The target was a BrnT family toxin from the Microgenomates group.

Target sequence: MEEIILPDILAFVWDEGNSTKSWVKHKVSTKEQEQAFFDKHKRAFKDSDHSQKEERFLLFGKTKKGRRLIIAFTIRNEKIRCISARPMNRKEVPIYEKAA

Starting minibinder sequence: QEYYARRVDYRIARMVLKYLLKNGISKRKARYFGSETLRALFYDSDDDDEDDTVDLEKLLKSEAFKELRKFFEENGLDYEELIRKVERIINQ

Modelled complex:
């Protein structure tokens, strides 16, 4: 996966399509999703499987309380729009914890 | 979009951004300080606080605001005016 550097984050996009989805499926709140983007050790990657209409990215980040999340997102008008968020599985944790 | 406009954290960060822009600071630097303010509020704040209030003393001691104060001093900006605006937002 191609790693990227995120721009400075000033806003998130929340609407009916994404505001409750990750909570319903995985008990990941919007607050937790926002926190993960401010993790100093976050890692972001291009998601090459979804390139036709809008570039998608994957964030590996930790919440303030230490919950390890993987978040699919897009960037719209310099704002982050989360598509889905869930806990990292066993194979994903090393991707986050590997030293750069 | 309206979700973040009413949250105190976003209002503080947005005010920092706008204050710097109005004082002729570059968009890149104003966005940097706005984003670092959000980091301080989201990550370095006392999440254990049940009422979601912003602790001004902790914010002022954050790395973001130490850097912001130094930037204000280097550029002749009125840091105390900024803090009064932050305080006003917290107390609304």

Every structure and every effect on binding described here was computed, and none was measured.

The Lys29Glu/Glu73Lys mutant showed improved predicted binding over the starting design and became the template. Neither binder position, 29 in helix 2 or 73 in helix 4, held a lasting contact with the target before or after. Elsewhere, binder Tyr4 left target Ala11, and binder Arg7 lost its salt bridge to target Glu34. The contacts did not explain the gain, and neither charge reversal could be credited alone.

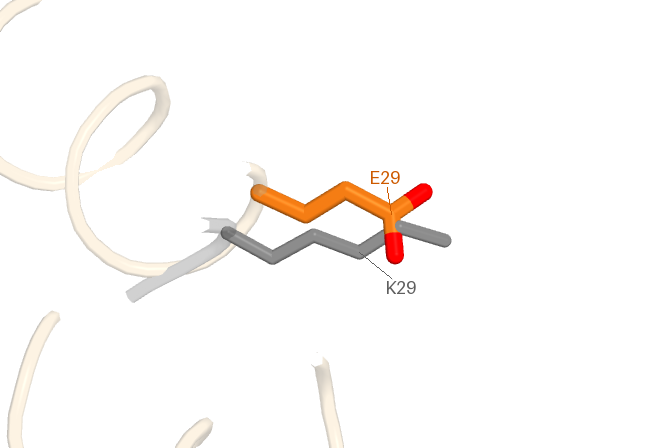
Binder swap Lys29Glu, with the old side chain gray and the new one orange; target residues, blue in the close-ups, are too distant to appear here. Here and below, any dashes link polar atoms that lie close in one sampled model; a bond that most other predictions lack is treated as absent in the text.

The Tyr43Thr mutant was expected to bind the target less tightly than the template. In helix 2, the binder's tyrosine had lain against target Gln35, Phe38, Asp39, Thr63 and Lys64 and hydrogen-bonded to the backbone of Lys62. Threonine only grazed Phe38 and Lys64. It kept a hydroxyl group, but was probably too short to cover the patch or reach that backbone.

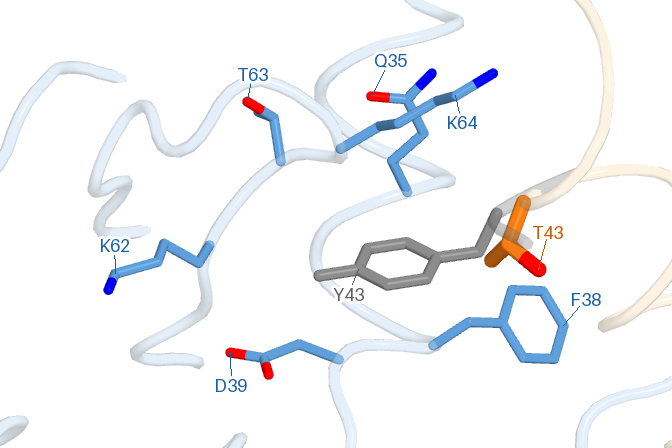
Binder swap Tyr43Thr with target Gln35, Phe38, Asp39, Lys62, Thr63 and Lys64.

Put simply, Tyr10Arg made the modelled binder stick to the target far less tightly. Binder Tyr10, in helix 1, had rested on target Ala11, and with arginine there the binder could not be placed reliably. An aromatic ring may have suited this small nonpolar contact better than a flexible, charged chain.

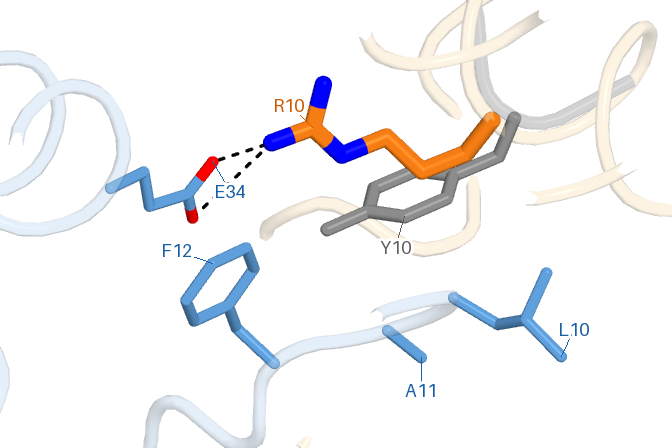
Binder swap Tyr10Arg beside target Leu10, Ala11, Phe12 and Glu34.

For Glu2Lys/Phe42Tyr/Asp46Glu, the computed result was much weaker binding. In helix 1, binder position 2 lost its hydrogen bond to target Thr30. In helix 2, Tyr42 kept the phenylalanine's contacts with target Phe12, Glu34 and Phe38, while Glu46 only brushed target Lys64, where aspartate had formed a salt bridge. Binder Tyr43 also withdrew from target Asp39 and Thr63. The lost polar bonds or the cost of burying a new hydroxyl could have been responsible.

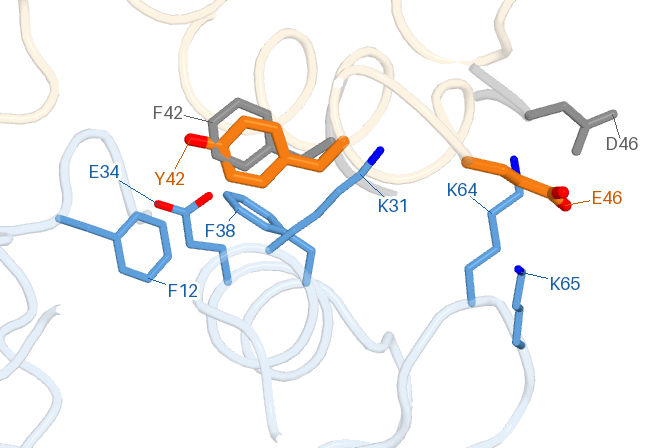
Binder swaps Phe42Tyr/Asp46Glu with target Phe12, Lys31, Glu34, Phe38, Lys64 and Lys65.

For the Arg39Met mutant, predicted binding deteriorated sharply. Binder Arg39, in helix 2, had hydrogen-bonded to the backbone of target Phe38 and leaned on Phe38 and Lys40, despite the like charge of target Lys42 nearby. The mutant gave no trustworthy arrangement of the complex. Methionine offered a long chain but no side-chain hydrogen-bond donor, which suggested that arginine's polar tip was worth more than any relief from repulsion.

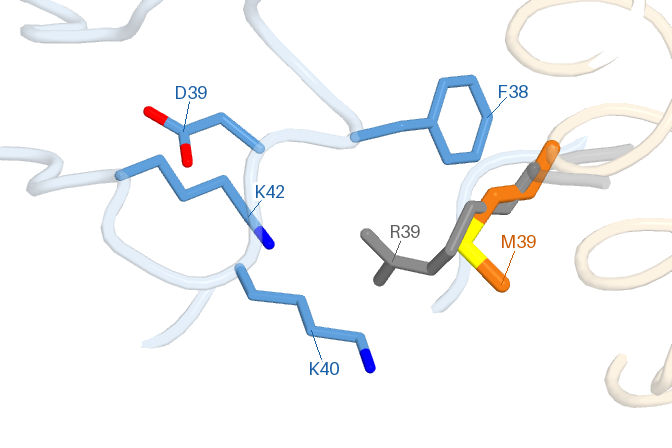
Binder swap Arg39Met near target Phe38, Asp39, Lys40 and Lys42.

Incorporating Leu38Pro greatly reduced predicted affinity. The binder's leucine had made hydrophobic contact with target Leu10 and Phe38, and the mutant's position on the target was uncertain. Proline, lacking the backbone amide hydrogen that a helix uses, probably distorted helix 2 as well as removing that packing.

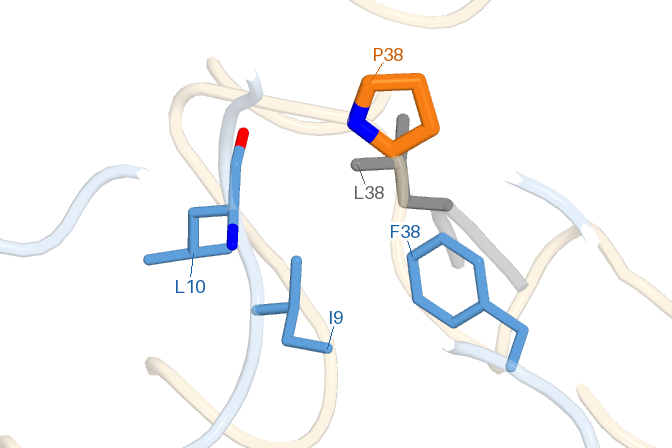
Binder swap Leu38Pro, overlaid on the template's pose, with target Ile9, Leu10 and Phe38.

The Tyr43Leu/Asp48Ala mutant showed reduced binding in the predictions. Of the tyrosine's broad footprint, binder Leu43 retained only target Gln35, and the hydrogen bond to the target's Lys62 backbone was gone. Further along helix 2, the backbone of Asp48 had bonded to target Lys31, whereas Ala48 made no persistent contact. The result agreed with a need for a large ring at 43, although either swap could have contributed.

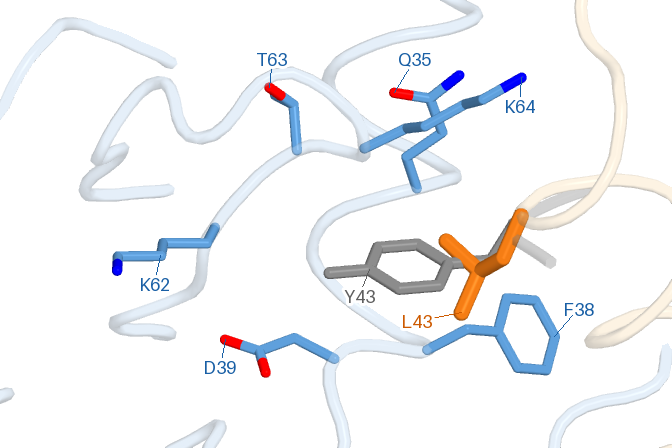
Binder swap Tyr43Leu among target Gln35, Phe38, Asp39, Lys62, Thr63 and Lys64.

The Tyr3Gln/Tyr32Arg/Phe42Asn mutant was predicted to hold the target less tightly than the template. Binder position 3, in helix 1, came away from target Trp14, while position 32, in helix 2, skimmed target Asp8 as before. Binder Asn42 stayed on target Phe38 and hydrogen-bonded to Glu34 but lost Phe12. Target Glu34 also regained its salt bridge with binder Arg7, though it now lay near the like charge of binder Asp9. The new polar bonds apparently did not repay the lost nonpolar packing.

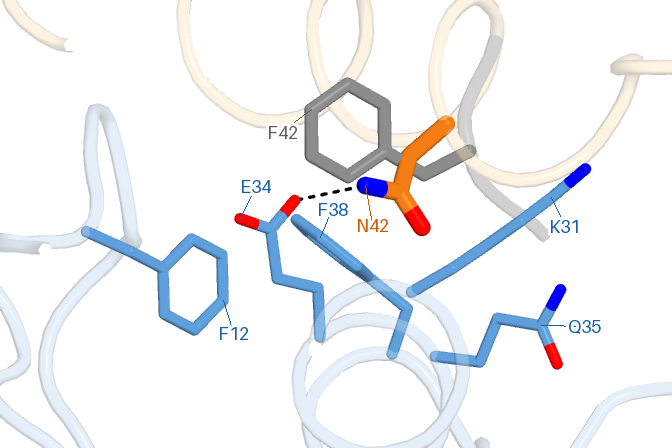
Binder swap Phe42Asn with target Phe12, Lys31, Glu34, Gln35 and Phe38.

In short, Tyr3Trp/Leu17Thr loosened the binder's predicted grip. The larger ring at binder position 3 kept target Trp14 and added Asp15 and Ser19. Position 17, also in helix 1, lightly touched target Leu10 with either side chain. The contacts did not account for the loss; threonine, more polar and a poorer helix former than leucine, may have unsettled the binder itself.

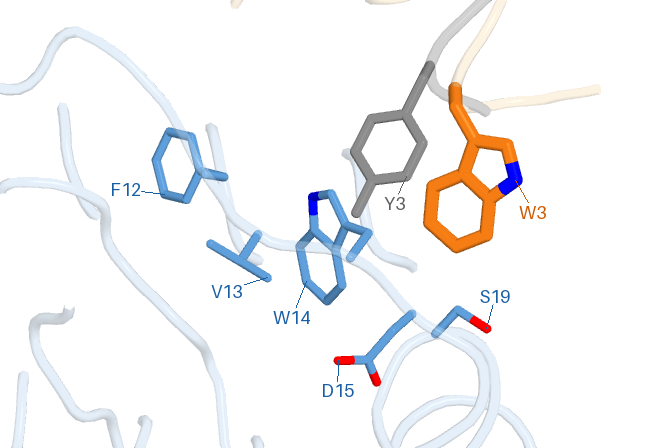
Binder swap Tyr3Trp beside target Phe12, Val13, Trp14, Asp15 and Ser19.

The computation for Tyr10Thr/Arg31Ile gave far weaker binding. Binder Arg31, in helix 2, had lain along target Leu10 and formed a salt bridge with Glu78, while binder Tyr10 had covered target Ala11. No dependable model of the new contacts emerged. Isoleucine could not supply the charge, nor threonine the ring, and either absence might have been enough.

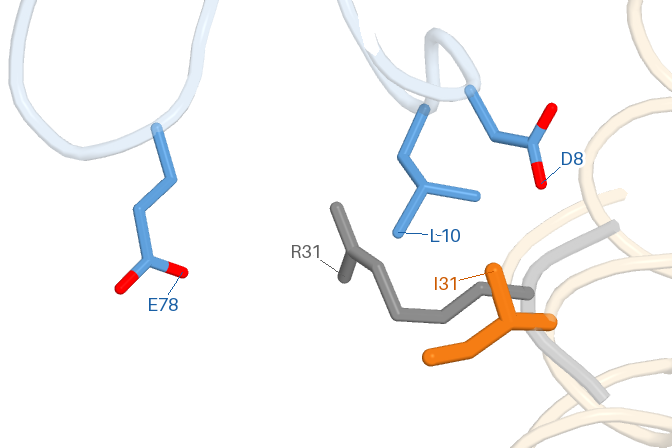
Binder swap Arg31Ile with target Asp8, Leu10 and Glu78.

With Arg39Ile, modelled binding fell steeply. As with methionine, the binder found no convincing seat on the target. Isoleucine's side chain could not replace the hydrogen bond to the backbone of target Phe38, strengthening the inference that hydrophobic bulk alone was insufficient here.

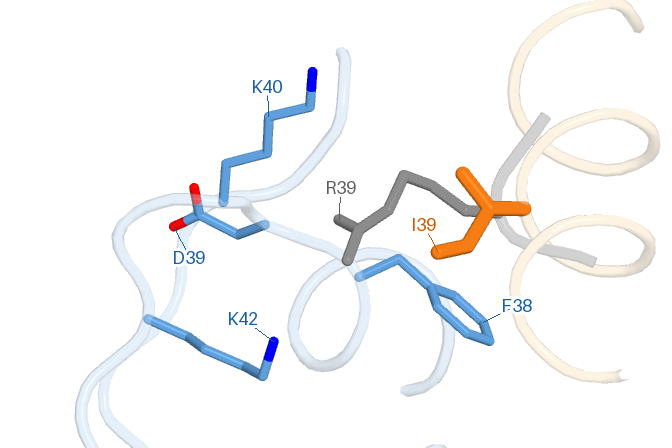
Binder swap Arg39Ile near target Phe38, Asp39, Lys40 and Lys42.

Introducing Glu2Gln/Arg31Lys/Arg39Lys cut predicted affinity by a wide margin. Binder Lys31 preserved both the packing on target Leu10 and the salt bridge to Glu78. Binder Lys39 still met target Phe38 but lost the backbone hydrogen bond and the contact with Lys40, and binder Gln2 let go of target Thr30. The contacts thus pointed to positions 39 and 2, and suggested that positive charge alone did not reproduce what Arg39 did.

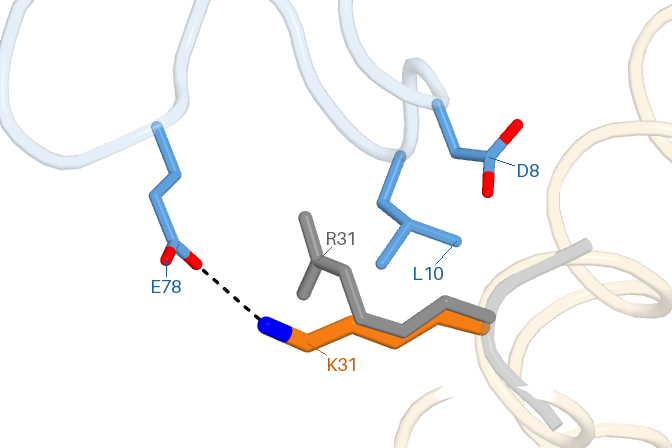
Binder swap Arg31Lys beside target Asp8, Leu10 and Glu78.

The Leu38Ile/Tyr43Leu mutant showed weaker computed binding. Binder Ile38 still sat against target Leu10 and Phe38, but binder Leu43 gave up the tyrosine's contacts and only bonded through its own backbone to target Lys64. The binder shifted, bringing its Tyr10 onto target Leu10 and its Phe42 onto target Gln35. Given the earlier swaps at 43, the missing tyrosine seemed the likelier cause, though Leu38Ile was not tested alone.

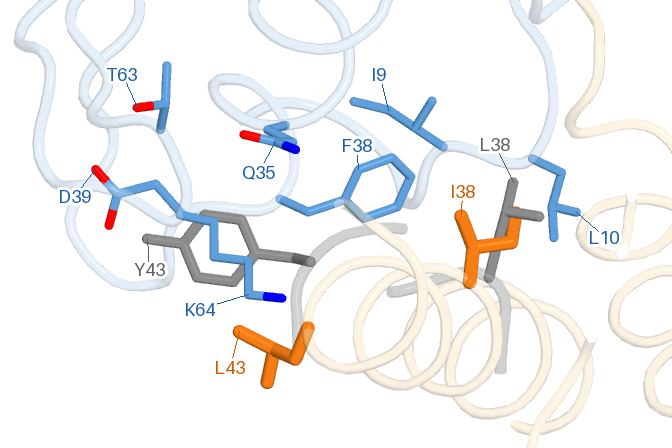
Binder swaps Leu38Ile/Tyr43Leu with target residues including Leu10, Gln35, Phe38 and Lys64.

The Tyr10Ile mutant was expected to bind far less tightly than the template. Isoleucine lost the contact with target Ala11 and found no stable replacement. Binder Arg7 gained a salt bridge to target Glu34, and binder Ser35 gained packing on target Ile9, without making up the difference. Together with the arginine and threonine results, this suggested that position 10 needed the reach and flat shape of tyrosine.

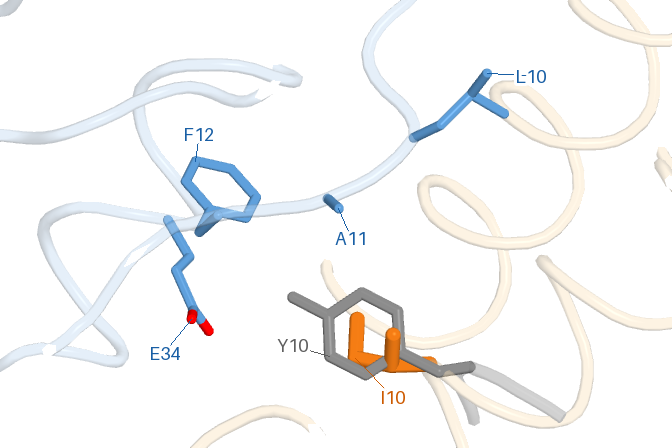
Binder swap Tyr10Ile near target Leu10, Ala11, Phe12 and Glu34.

Put plainly, Glu2Leu/Ser35Val/Arg39Tyr made the binder cling much more weakly in the predictions. The complex was too uncertain for new contacts to be read. Each original residue had made a hydrogen bond to the target: Glu2 to Thr30, Arg39 to the backbone of Phe38, and Ser35, tucked against target Asp8 from helix 2, to the backbone of Ile9. More hydrophobic side chains probably disrupted these bonds, but their separate costs were unknown.

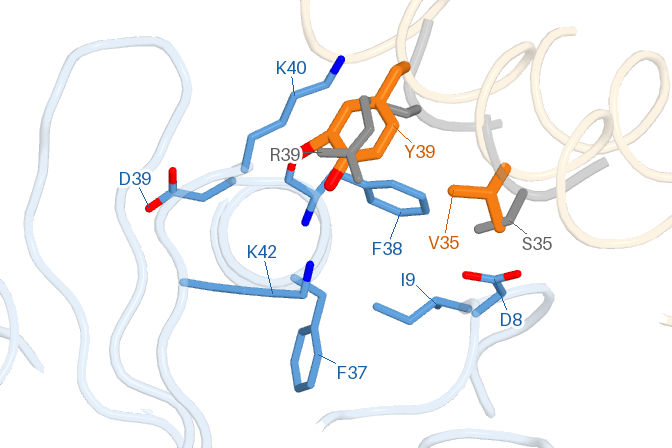
Binder swaps Ser35Val/Arg39Tyr with target residues including Asp8, Ile9, Phe38 and Lys40.

For Phe42Ile, the computed result was tighter binding, and this mutant became the template. Isoleucine kept target Glu34 and Phe38 and exchanged Phe12 for Gln35. Binder Tyr10 gained a hydrogen bond to target Trp14, and binder Leu38 reached target Ile9. Binder Tyr43 left target Asp39 and Thr63 but bonded through its backbone to Lys64. A smaller side chain that remained nonpolar, unlike the earlier asparagine, may have let the neighbouring residues settle more snugly.

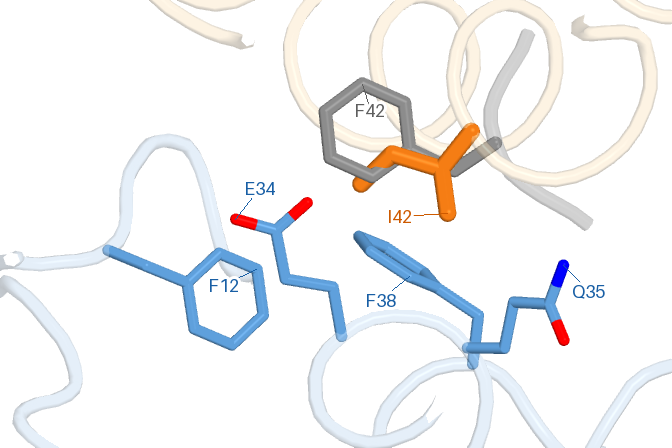
Binder swap Phe42Ile among target Phe12, Glu34, Gln35 and Phe38.

For the Tyr43Glu/Asp47Trp mutant, predicted binding deteriorated greatly against the new template. Binder Glu43 kept only its backbone bond to target Lys64, losing the packing on Gln35, Phe38 and Lys64 and a hydrogen bond to the Gln35 backbone. Trp47, also in helix 2, traded a salt bridge with target Lys65 for packing on Glu32 and Lys65 and a bond from its backbone to target Ser29. Binder Tyr3 and Tyr4 gained contacts with target Trp14, yet the lost ring and salt bridge apparently mattered more.

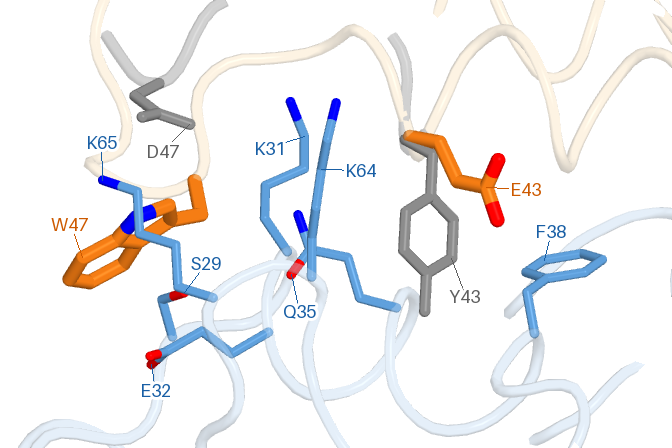
Binder swaps Tyr43Glu/Asp47Trp with target residues including Ser29, Glu32, Gln35, Phe38, Lys64 and Lys65.

Incorporating Tyr3Lys/Asp9Arg/Asp46Glu boosted predicted affinity, and all three swaps passed into the template. Binder position 3 gave up target Trp14 and Asp15, while binder Arg6 came to lie against Trp14 and hydrogen-bond to target Thr30. Position 9, in helix 1, had no consistent partner before or after. Position 46 still just brushed target Lys31, which lost a hydrogen bond with binder Ser45. The new role of Arg6, or a more positive helix 1 near target Asp15 and Glu34, may have helped, but no swap was isolated.

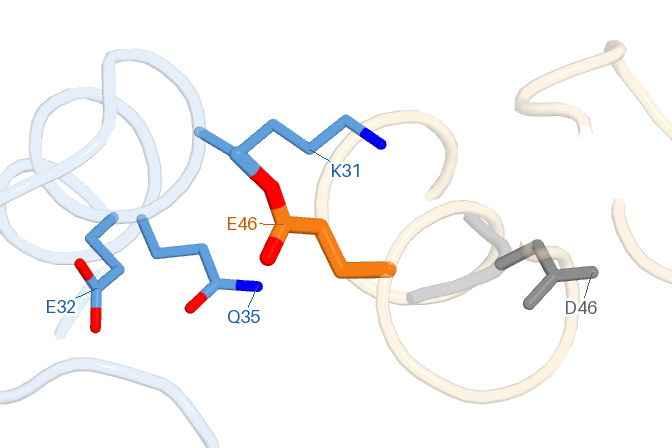
Binder swap Asp46Glu near target Lys31, Glu32 and Gln35.

The Arg14Glu/Asp52Glu mutant showed essentially unchanged predicted binding, and the template was kept. Binder position 14, in helix 1, did not engage the target with either charge. In a binder loop, Asp52 had formed a salt bridge with target Lys31, which the longer glutamate only grazed. That bridge may have contributed little, unless the two swaps offset each other.

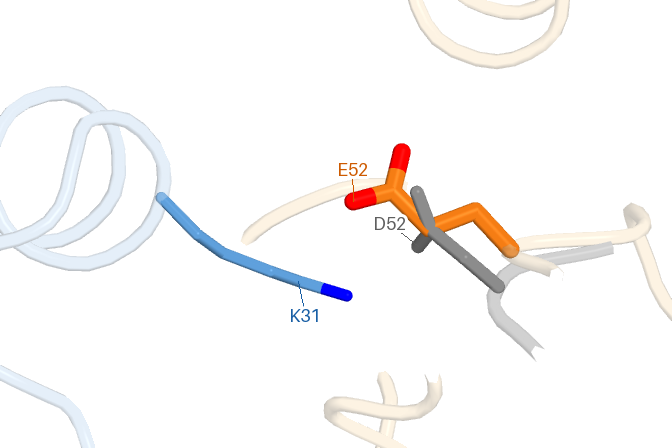
Binder swap Asp52Glu beside target Lys31.

The best design overall carried Tyr3Lys/Asp9Arg/Lys29Glu/Phe42Ile/Asp46Glu/Glu73Lys. It was predicted to bind far better than the starting design, and its interface was modelled with confidence.

Final sequence: QEKYARRVRYRIARMVLKYLLKNGISKREARYFGSETLRALIYDSEDDDEDDTVDLEKLLKSEAFKELRKFFKENGLDYEELIRKVERIINQ

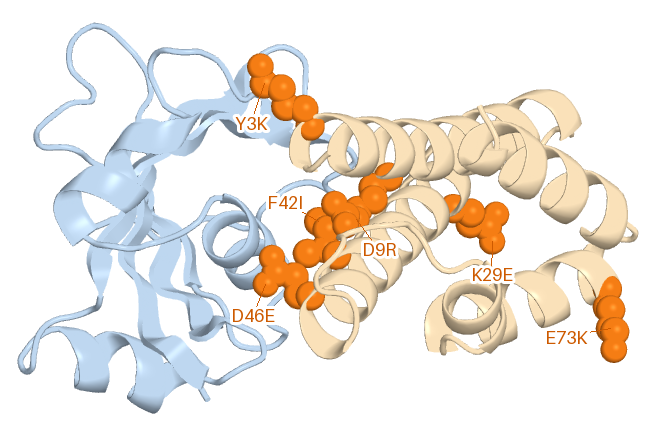
The whole final complex, with the target pale blue, the binder pale orange and the side chains that differ from the start as orange spheres.

The predictions favored a binder whose helix 2 covered target Leu10 and Phe38 with nonpolar surface and hydrogen-bonded to the adjacent backbone. On the binder, that meant leucine at 38, arginine at 39 for the backbone of target Phe38, isoleucine over phenylalanine at 42, and tyrosine at 43 across target Gln35, Phe38 and Lys64. In helix 1 they favored tyrosine at 10, which in the final design lay on target Ala11 and Phe12 and hydrogen-bonded to Trp14 and Glu34. Single swaps supported each of these choices.

Less firmly, since these positions changed only in combination, the predictions favored a long basic side chain at binder position 31 for target Leu10 and Glu78, a small polar serine at 35 for the backbone of target Ile9, and glutamate at 2 for target Thr30. Binder Arg6 covered target Trp14 with no ring needed at position 3, and binder Asp47 and Asp52 paired with target Lys64 and Lys31, respectively, though the latter bridge seemed dispensable. The predictions argued against replacing binder Tyr10, Arg39 or Tyr43, against proline at 38, and against assuming that a bulkier residue with extra contacts would bind more tightly.